# Mutating a minibinder against a helicase C-terminal domain-containing protein

The target is a helicase C-terminal domain-containing protein from Enterobacteriaceae.

Target sequence: DFPKVFDDPKEQIFSGQWLKAVVEQLSCIHGPALVLTASHYETRMIANQLGEVSQPVYIQKAGQALSEIIKQYQEKPGILISAGASVGVSPRGENGEQIFQDLIITRIPFLPPDRMKAESLYGYLKERGYSRTFEAVNRNIYLENLRKVIRKAKQSVGREIRSENDTVRIIILDPRFPEPTDLSSKHRSLEHIIPVRFRREYRSCEILSPAYFEEDIQC

Starting binder sequence: MKSKDKNILVFKAIEIDIKKKGDKFEIEITFRFRYEDGSTKRRTFTITSDDDDDDVLDLVLKIISEES

Co-folded model of the target and the binder:
Amino acid sequence: DFPKVFDDPKEQIFSGQWLKAVVEQLSCIHGPALVLTASHYETRMIANQLGEVSQPVYIQKAGQALSEIIKQYQEKPGILISAGASVGVSPRGENGEQIFQDLIITRIPFLPPDRMKAESLYGYLKERGYSRTFEAVNRNIYLENLRKVIRKAKQSVGREIRSENDTVRIIILDPRFPEPTDLSSKHRSLEHIIPVRFRREYRSCEILSPAYFEEDIQC
Amino acid sequence: MKSKDKNILVFKAIEIDIKKKGDKFEIEITFRFRYEDGSTKRRTFTITSDDDDDDVLDLVLKIISEES
């Protein structure tokens, strides 16, 4: 039941539904944006299907220096689609100002797993009798990759938020969430099961409003 | 016409809006769901936090983990 990125990952055949949704999201962007893809092939597939948009579109090709594209982008901002940029790349104006507000990440990159940490977490959960420990470890790996992406995205744009009306928007289009486990919602954060060395302490944070399901509006 | 009983989820996205409010950040997390019939739904959380650090990110990830 979960949406997929690939119909055939070995042959790198993208799901048509996923690719269509990505292109539709990009077509709805009103301001300058940086789109980080996971490969030059993905970038080409997106670019081939991207129709008319109201902004300039810059496509980084394999072997092309990103610095050359950045110079053009600084002069006429629009939508830059790139596989070669880390999530920490931040094109800047002449005075260091932020050029874009939207950062789109089409797929969460899988980092090489920390085998020691993954094996320790697996053993820890197995000892506690959880029946779906492999899925729980994979969920943890996914969230760690997501953390790194968000941190780099914040570093690229967050230091330039200067007024109360400035915003930064990070859009993650990767639909590959781990399957539910036999862990309850109180254990999904792994806060109560994982030893201190595998989690961080919370700081003072407040939730101003609870989540709601709202009536859907198309872009 | 809707003889099939299933409106299949074909896409979902996570949107994180970060806005500075005085000495704090206000962070809005929106989960967007798109179904085969073209309809969409969304679910939104708003939190405030002290200045940007890793502990705020852990809370954001906890919310994402619990609501994804």

All structures and binding outcomes here are computed predictions, not measurements.

## 1. K12R+D53R+D58E

In the starting binder, our first baseline, K12 rests against target P175 and F177, D53 grazes target K154, and D58 packs against target R147 and forms a salt bridge with it. The K12R+D53R+D58E variant is predicted to bind less strongly, so it is dropped.

The binder shifts, with R12 hydrogen-bonding to the target backbone and E58 keeping the salt bridge but losing the packing. R53 now lies against target K154 and R159. Crowding positive charges together may be the cost, although simultaneous mutations cannot be judged separately.

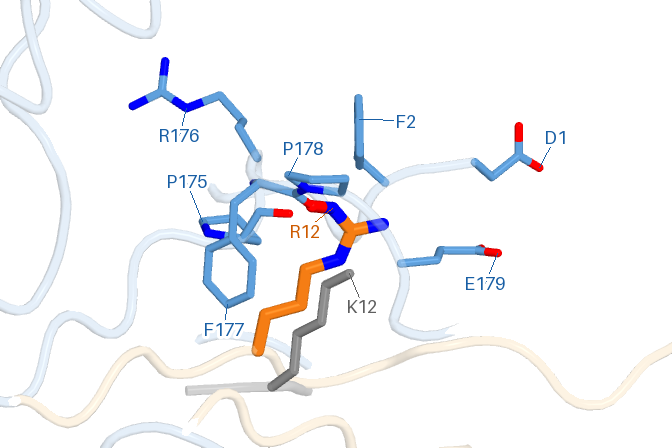
K12R, with the old side chain in gray, the new one in orange, and target residues including F2, P175 and F177 in blue. Here and below, any dashes link polar atoms that lie close in one sampled model; the discussion ignores those that don't recur across predictions.

## 2. L9A+R42M+L57Y

Binder L9 contacts target P3, R42 forms a salt bridge with target E214, and L57 brushes target I150. L9A+R42M+L57Y in the binder is expected to leave affinity for the target roughly intact, and the baseline stays.

In a shifted pose, A9 makes little contact and M42 has no stable partner, while Y57 leans on target R147. Either the lost interactions matter little or the tyrosine makes up for them.

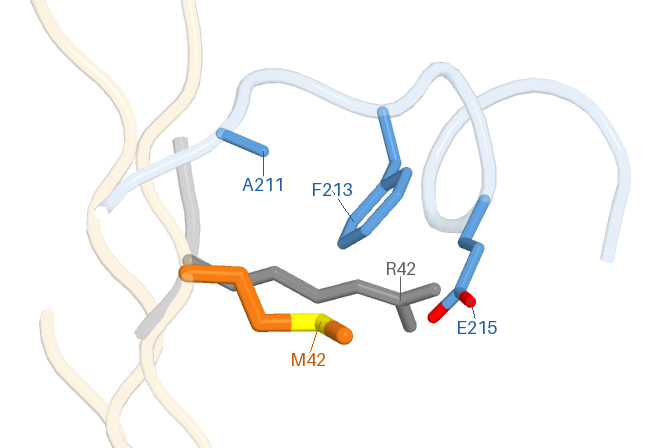
R42M near target A211, F213 and E215, with the old binder overlaid on the new pose.

## 3. V10T+F11L+T48V

On the binder's first strand, V10 touches target Q17 and F11 touches target A21 and L173; T48, on the third strand, has no regular partner. The predicted binding call for V10T+F11L+T48V against the target is essentially no change, so the candidate is not kept.

T10 still meets target Q17, L11 retains only target A21, and V48 just reaches target C205 as the pose moves. The aromatic ring at position 11 appears dispensable.

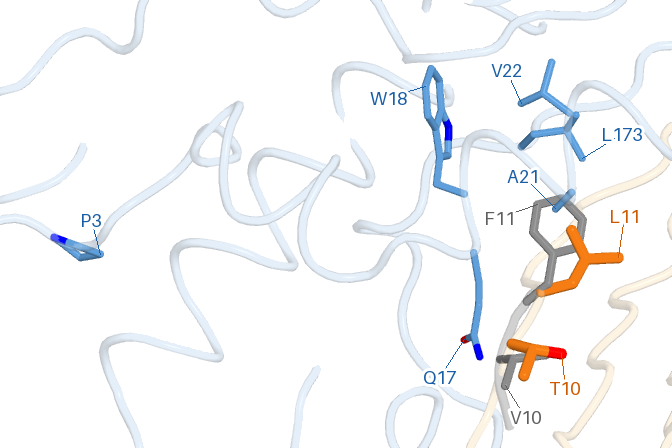
F11L and V10T beside target Q17, A21 and L173.

## 4. F11N+E67V

Binder F11 sits against target A21 and L173, while E67, at the end of the helix, makes no lasting contact. Where F11N+E67V is made, this binder's predicted affinity climbs, and the candidate becomes the baseline.

N11 keeps target A21, and V67 lightly touches target P180. The binder also resettles: its I18 leaves target K154, but its K20 contacts target R162 and pairs backbones with target D166, and its G22 hydrogen-bonds to target E164. Longer strand pairing may explain the gain, though neither mutation can claim it alone.

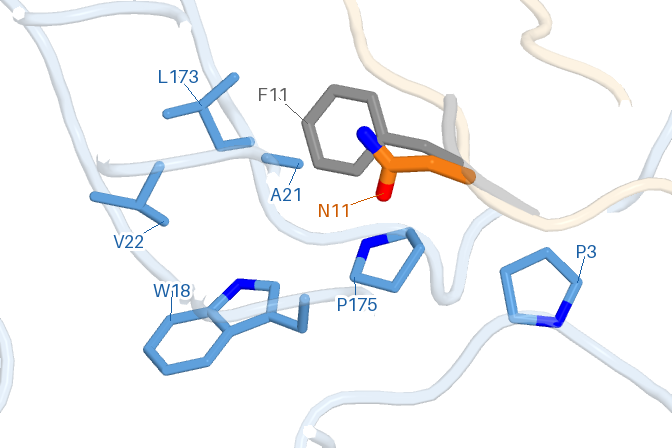
F11N among target W18, A21 and L173.

## 5. R43G+D55E

Binder R43, on the third strand, skims target P180 and T181, and loop residue D55 has no consistent partner. The R43G+D55E variant is expected to bind less strongly and is set aside.

E55 reaches target F198, and G43 grazes target F213. Elsewhere, binder K20 loses its backbone pairing with target D166, and binder F31 leaves target F177. Glycine is flexible and a poor strand former, so it may loosen the sheet that positions these residues.

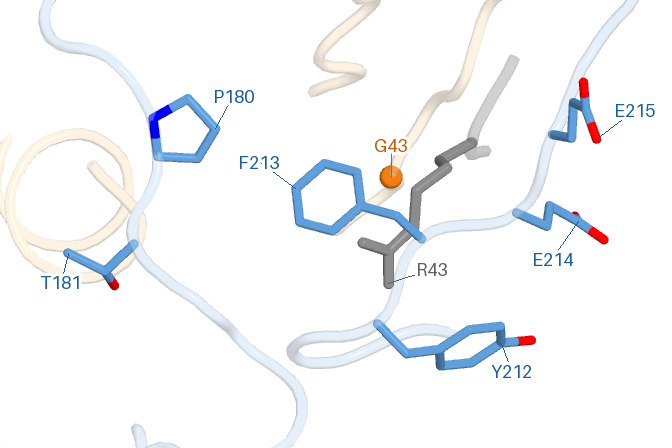
R43G with target P180, T181 and F213.

## 6. L9I+R32L

Binder L9 lies on target P3, and R32, on the second strand, hydrogen-bonds to target Q25. L9I+R32L is expected to lower affinity for the target sharply, so the baseline stands.

I9 moves to target E179 and L32 to target Y212 and F213, while binder A13 and G22 lose contacts. Leucine's side chain cannot replace the hydrogen bond, which may contribute, but the contacts do not fully explain so large a drop.

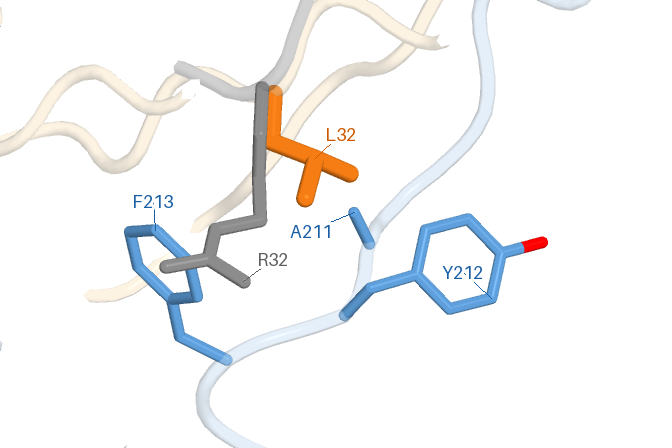
R32L near target A211, Y212 and F213, with the old binder superimposed on the new pose.

## 7. K12R+D53N

Binder K12 now lies along target P3, P175 and F177, hydrogen-bonding to the F177 backbone; binder D53 has no steady partner. The computed binding call for K12R+D53N is about even, and neither mutation is retained.

R12 bonds to the backbone of target P175 and F177, and N53 brushes target K154. Arginine seems a workable substitute for lysine, which suggests that the loss in candidate 1 comes from D53R or D58E, although the baseline differs.

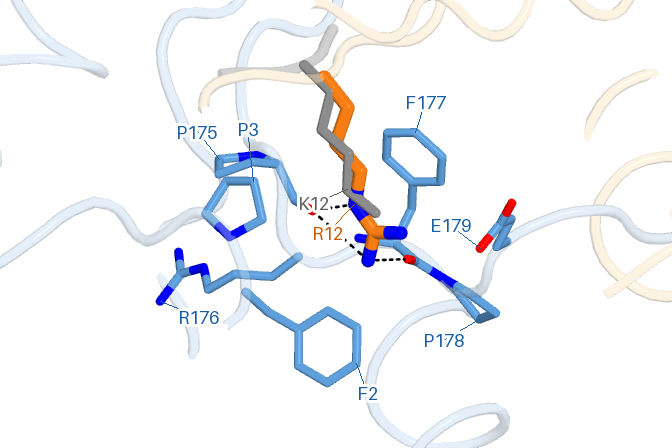
K12R beside target P175, F177 and E179.

## 8. K12F+K20E+F31S

Binder K12 and F31 both touch target F177, while binder K20 contacts target R162 and pairs with the backbone of target D166. Where K12F+K20E+F31S is made, predicted affinity falls steeply, and the candidate is discarded.

The binder can no longer be placed reliably, so there are no new contacts to interpret. Removing both a hydrogen-bond donor and an aromatic neighbor from around target F177 could be responsible, as could the charge reversal at binder position 20.

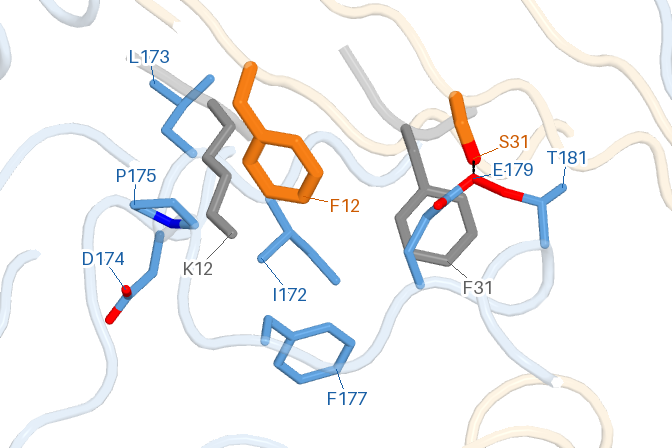
K12F and F31S with target P175, F177 and E179.

## 9. I14M+L59D

Binder I14 pairs backbones with target I172 and touches target F177; L59, on the helix, rests on target Y202 and C205. The I14M+L59D variant is predicted to bind less strongly, leaving the baseline in place.

M14 keeps its contacts and adds packing on target L146 and I172, but D59 loses target Y202. The pose shifts, and binder K20 and G22 give up the contacts gained in candidate 4. Placing a charge against a largely nonpolar patch is a plausible cause.

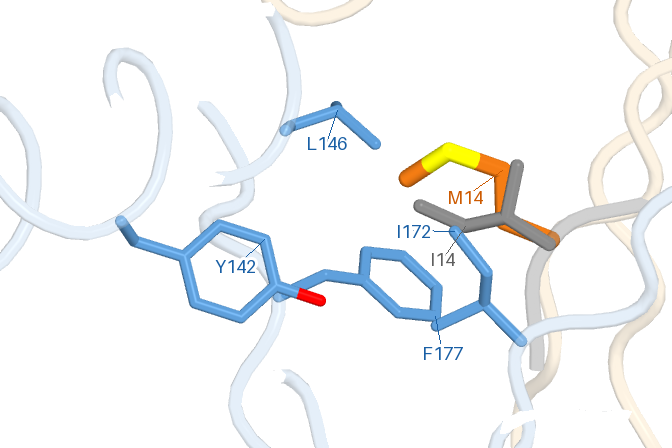
I14M among target Y142, L146, I172 and F177.

## 10. N11W+R32Q+S49M

Binder N11 touches target A21, R32 hydrogen-bonds to target Q25, and S49 skims target S204 and C205. N11W+R32Q+S49M in the binder is expected to lower affinity and is not carried forward.

W11 spreads over target P3, W18, A21, L173 and P175, while Q32 only grazes target Q25 and M49 only grazes target K154. The binder moves, and its K12 loses the hydrogen bond to target F177. The bulky tryptophan may displace the strand, and as in candidate 6, losing R32 may also count.

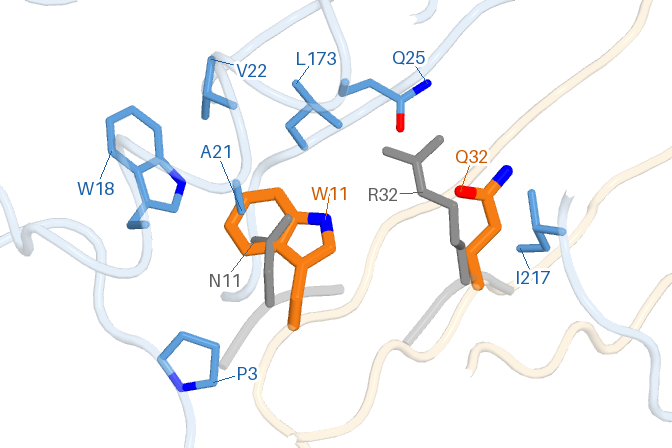
N11W and R32Q near target W18, A21, Q25 and L173.

## 11. F25E+I64H

Binder F25 lightly touches target I161, and I64, on the helix, sits against target L146. The predicted binding call for F25E+I64H is a loss, so the baseline is unchanged.

E25 forms a salt bridge with target K154, and H64 meets target F177 and P180 while bonding to the backbone of target P178. Yet the pose shifts and binder K20 and G22 again lose their hold. The new polar contacts apparently fail to repay the shortened strand pairing.

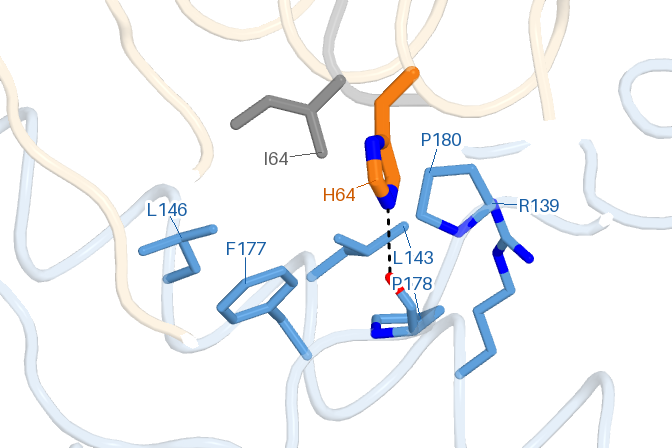
I64H with target L146, F177, P178 and P180.

## 12. R34Q+K41R

Binder R34 makes only glancing contact with target E24, and binder K41 has no persistent partner. Where R34Q+K41R is made, modelled affinity is more or less preserved, and the baseline stays.

Q34 remains just within reach of target E24, and R41 settles on target F213. Binder E15 gains a salt bridge to target R169, while binder G22 loses its hydrogen bond. Both mutated positions seem peripheral enough to tolerate a polar swap.

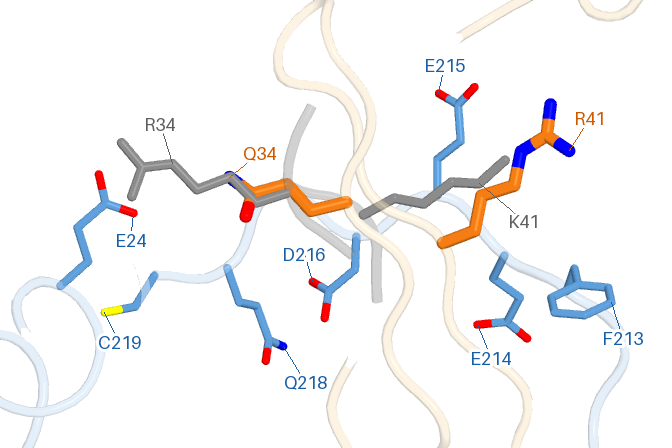
K41R and R34Q near target E24, F213 and E214.

## 13. L9P+L61Y

Binder L9 contacts target P3, and L61, on the helix, lies against target L146 and R147. The L9P+L61Y variant is predicted to bind more strongly and becomes the baseline.

In the adjusted pose, Y61 covers L143, L146, R147 and I150 along a target helix and hydrogen-bonds to the L143 backbone. P9 only brushes target P3, while binder K41 and R43 pick up target Y212. Tyrosine's broad ring and polar tip plausibly suit this helical surface, though proline may also help by stiffening the loop.

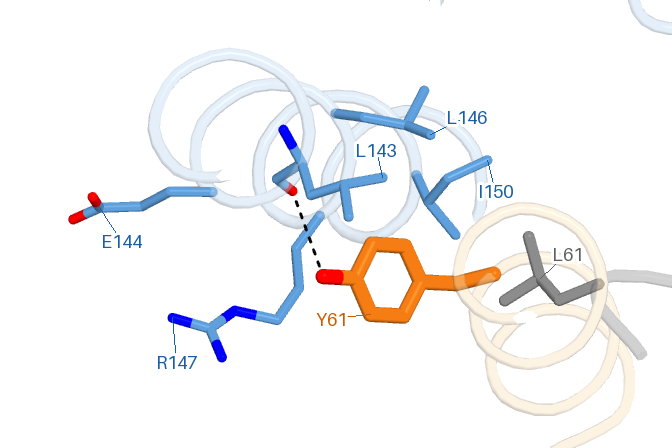
L61Y against target L143, L146, R147 and I150.

## 14. F33Y+T44V+S68I

Binder F33 touches target F177, E179 and P180, T44 pairs backbones with target A211, and the terminal S68 touches target P178. F33Y+T44V+S68I is expected to raise affinity for the target, and all three mutations join the baseline.

Y33 adds a hydrogen bond to target E179, and I68 nestles among target Y142, L143, P178 and P180. The pose shifts, and V44 lacks the old backbone pairing. Filling a hydrophobic pocket and adding a hydroxyl bond may together outweigh that loss.

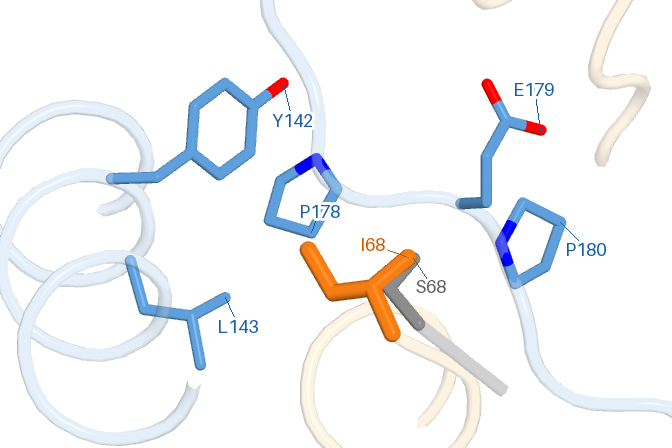
S68I among target Y142, L143, P178 and P180.

## 15. D52N+L59I+V67T

Binder D52 grazes target R162, and L59 now only grazes target P195. Binder V67 rests on target P180 and L183 and pairs backbones with target T181. The computed binding call for D52N+L59I+V67T is no real change, so the baseline holds.

T67 keeps that packing and pairing, I59 meets target F198, and N52 skims target R197 and F198. Threonine has nearly the same branched shape as valine, which may be what position 67 needs.

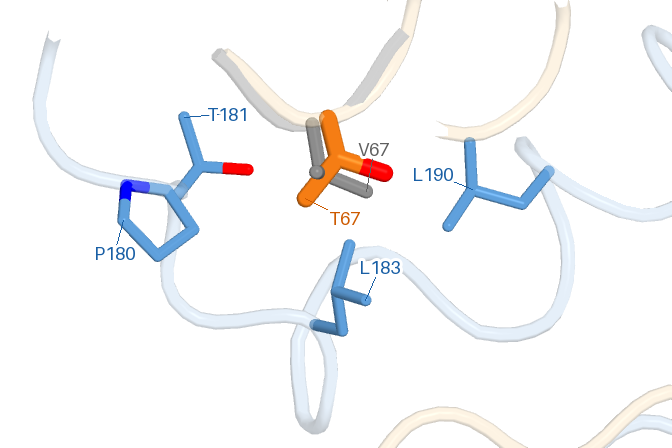
V67T beside target P180, T181 and L183.

## 16. E15I+K20R

Binder E15 lies across target R169 and I171, forming a salt bridge with the arginine. Binder K20 touches target R162 and S163 and pairs with target D166. With E15I+K20R, this binder's predicted affinity is roughly preserved, and the pair is not adopted.

I15 retains the packing without the salt bridge, while R20 keeps its pairing and adds bonds to the backbone of target R162 and N165. The salt bridge may be dispensable, or the arginine may compensate.

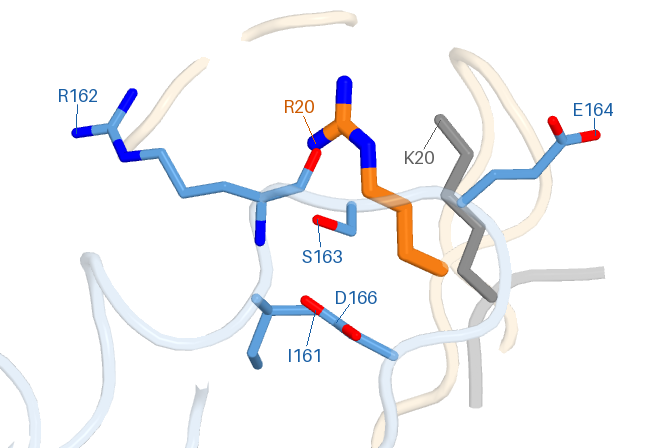
K20R near target I161, R162 and D166.

## 17. N11L+E15Q

Binder N11 touches target A21, and E15 has its packing and salt bridge at target R169. The N11L+E15Q variant is expected to bind less strongly and is dropped.

Both new side chains keep the old packing, but the salt bridge goes, binder P9 and K12 leave target P3, and binder L57 leaves target A153. Since candidate 16 tolerates losing that bridge, leucine at position 11 is a suspect. However, this candidate also lacks any compensation from R20.

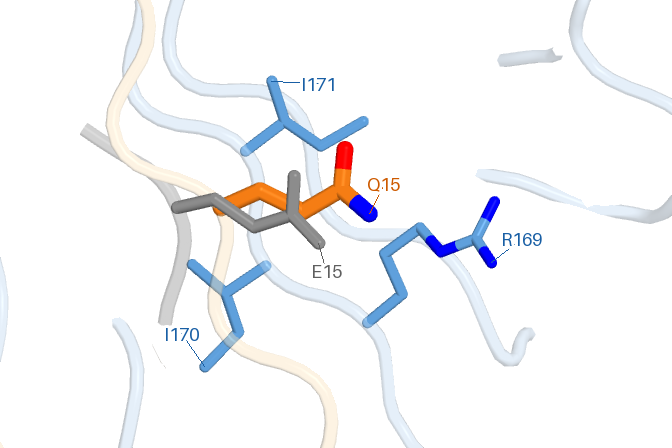
E15Q with target R169, I170 and I171.

## 18. K12M+E66L

Binder K12 hydrogen-bonds to the backbone of target P175 and F177 and forms a salt bridge with target E179. Binder E66 contacts target L190, H192 and I193, hydrogen-bonding to the histidine. K12M+E66L is expected to lower affinity, so the baseline remains.

M12 retains only packing on target F177. L66 loses target H192 but adds target K186 and S189, and binder Y33 loses its bond to target E179. Methionine has roughly lysine's reach without its charged tip, so lost polar interactions are a likely reason.

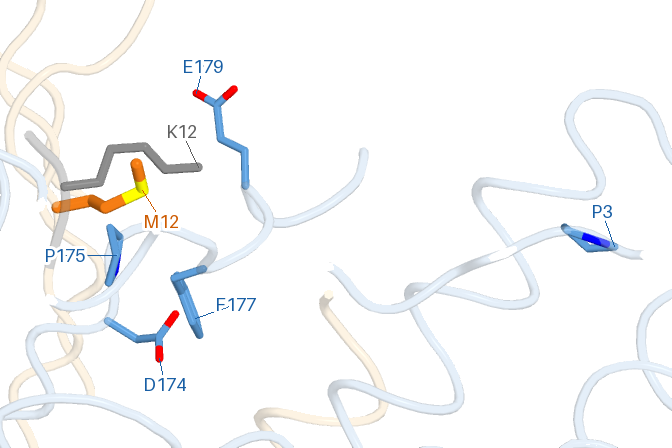
K12M beside target P175, F177 and E179.

## The best design and what the predictions favor

The best design is candidate 14, which carries L9P+F11N+F33Y+T44V+L61Y+E67V+S68I and is predicted to bind far more strongly than the start, with a confidently modelled interface.

Final binder sequence: MKSKDKNIPVNKAIEIDIKKKGDKFEIEITFRYRYEDGSTKRRVFTITSDDDDDDVLDLVYKIISEVI

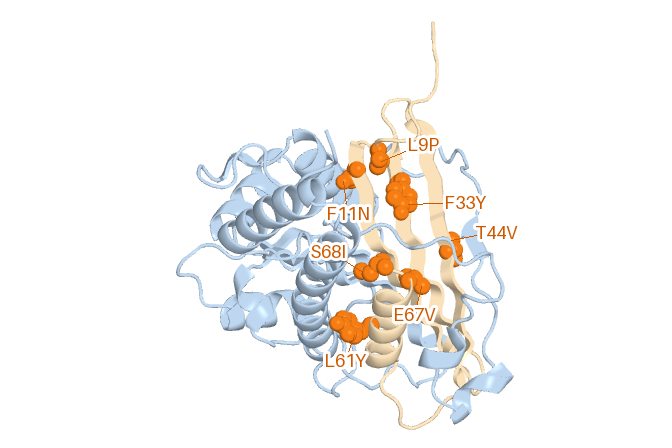
The final complex, with the target in pale blue, the binder in pale orange, and side chains that differ from the start as orange spheres.

The predictions favor a binder whose first strand extends the target's sheet, with binder I14, I16, I18 and K20 pairing backbones with target I172, I170, V168 and D166. Binder position 12 does best with a long, positive hydrogen-bond donor, lysine or arginine, facing the target's P175 to E179 loop. Binder F31 and Y33 supply aromatic rings beside that loop, and R32 reaches target Q25. Small, polar asparagine appears to suit binder position 11.

On the binder's helix and tail, they favor tyrosine at 61 against target L143 to I150, a compact branched residue at 67, and a hydrophobic residue at 68 for the pocket beside target Y142 and P178.

They disfavor candidates with nonpolar residues at binder position 12, tryptophan at 11, replacements for R32, glycine at 43, aspartate at 59, or arginine at 53 beside the target's positive charges. Because the mutations come in groups, each preference is an inference. More broadly, new local contacts tend not to improve predicted binding when they come at the expense of the first strand's backbone pairing.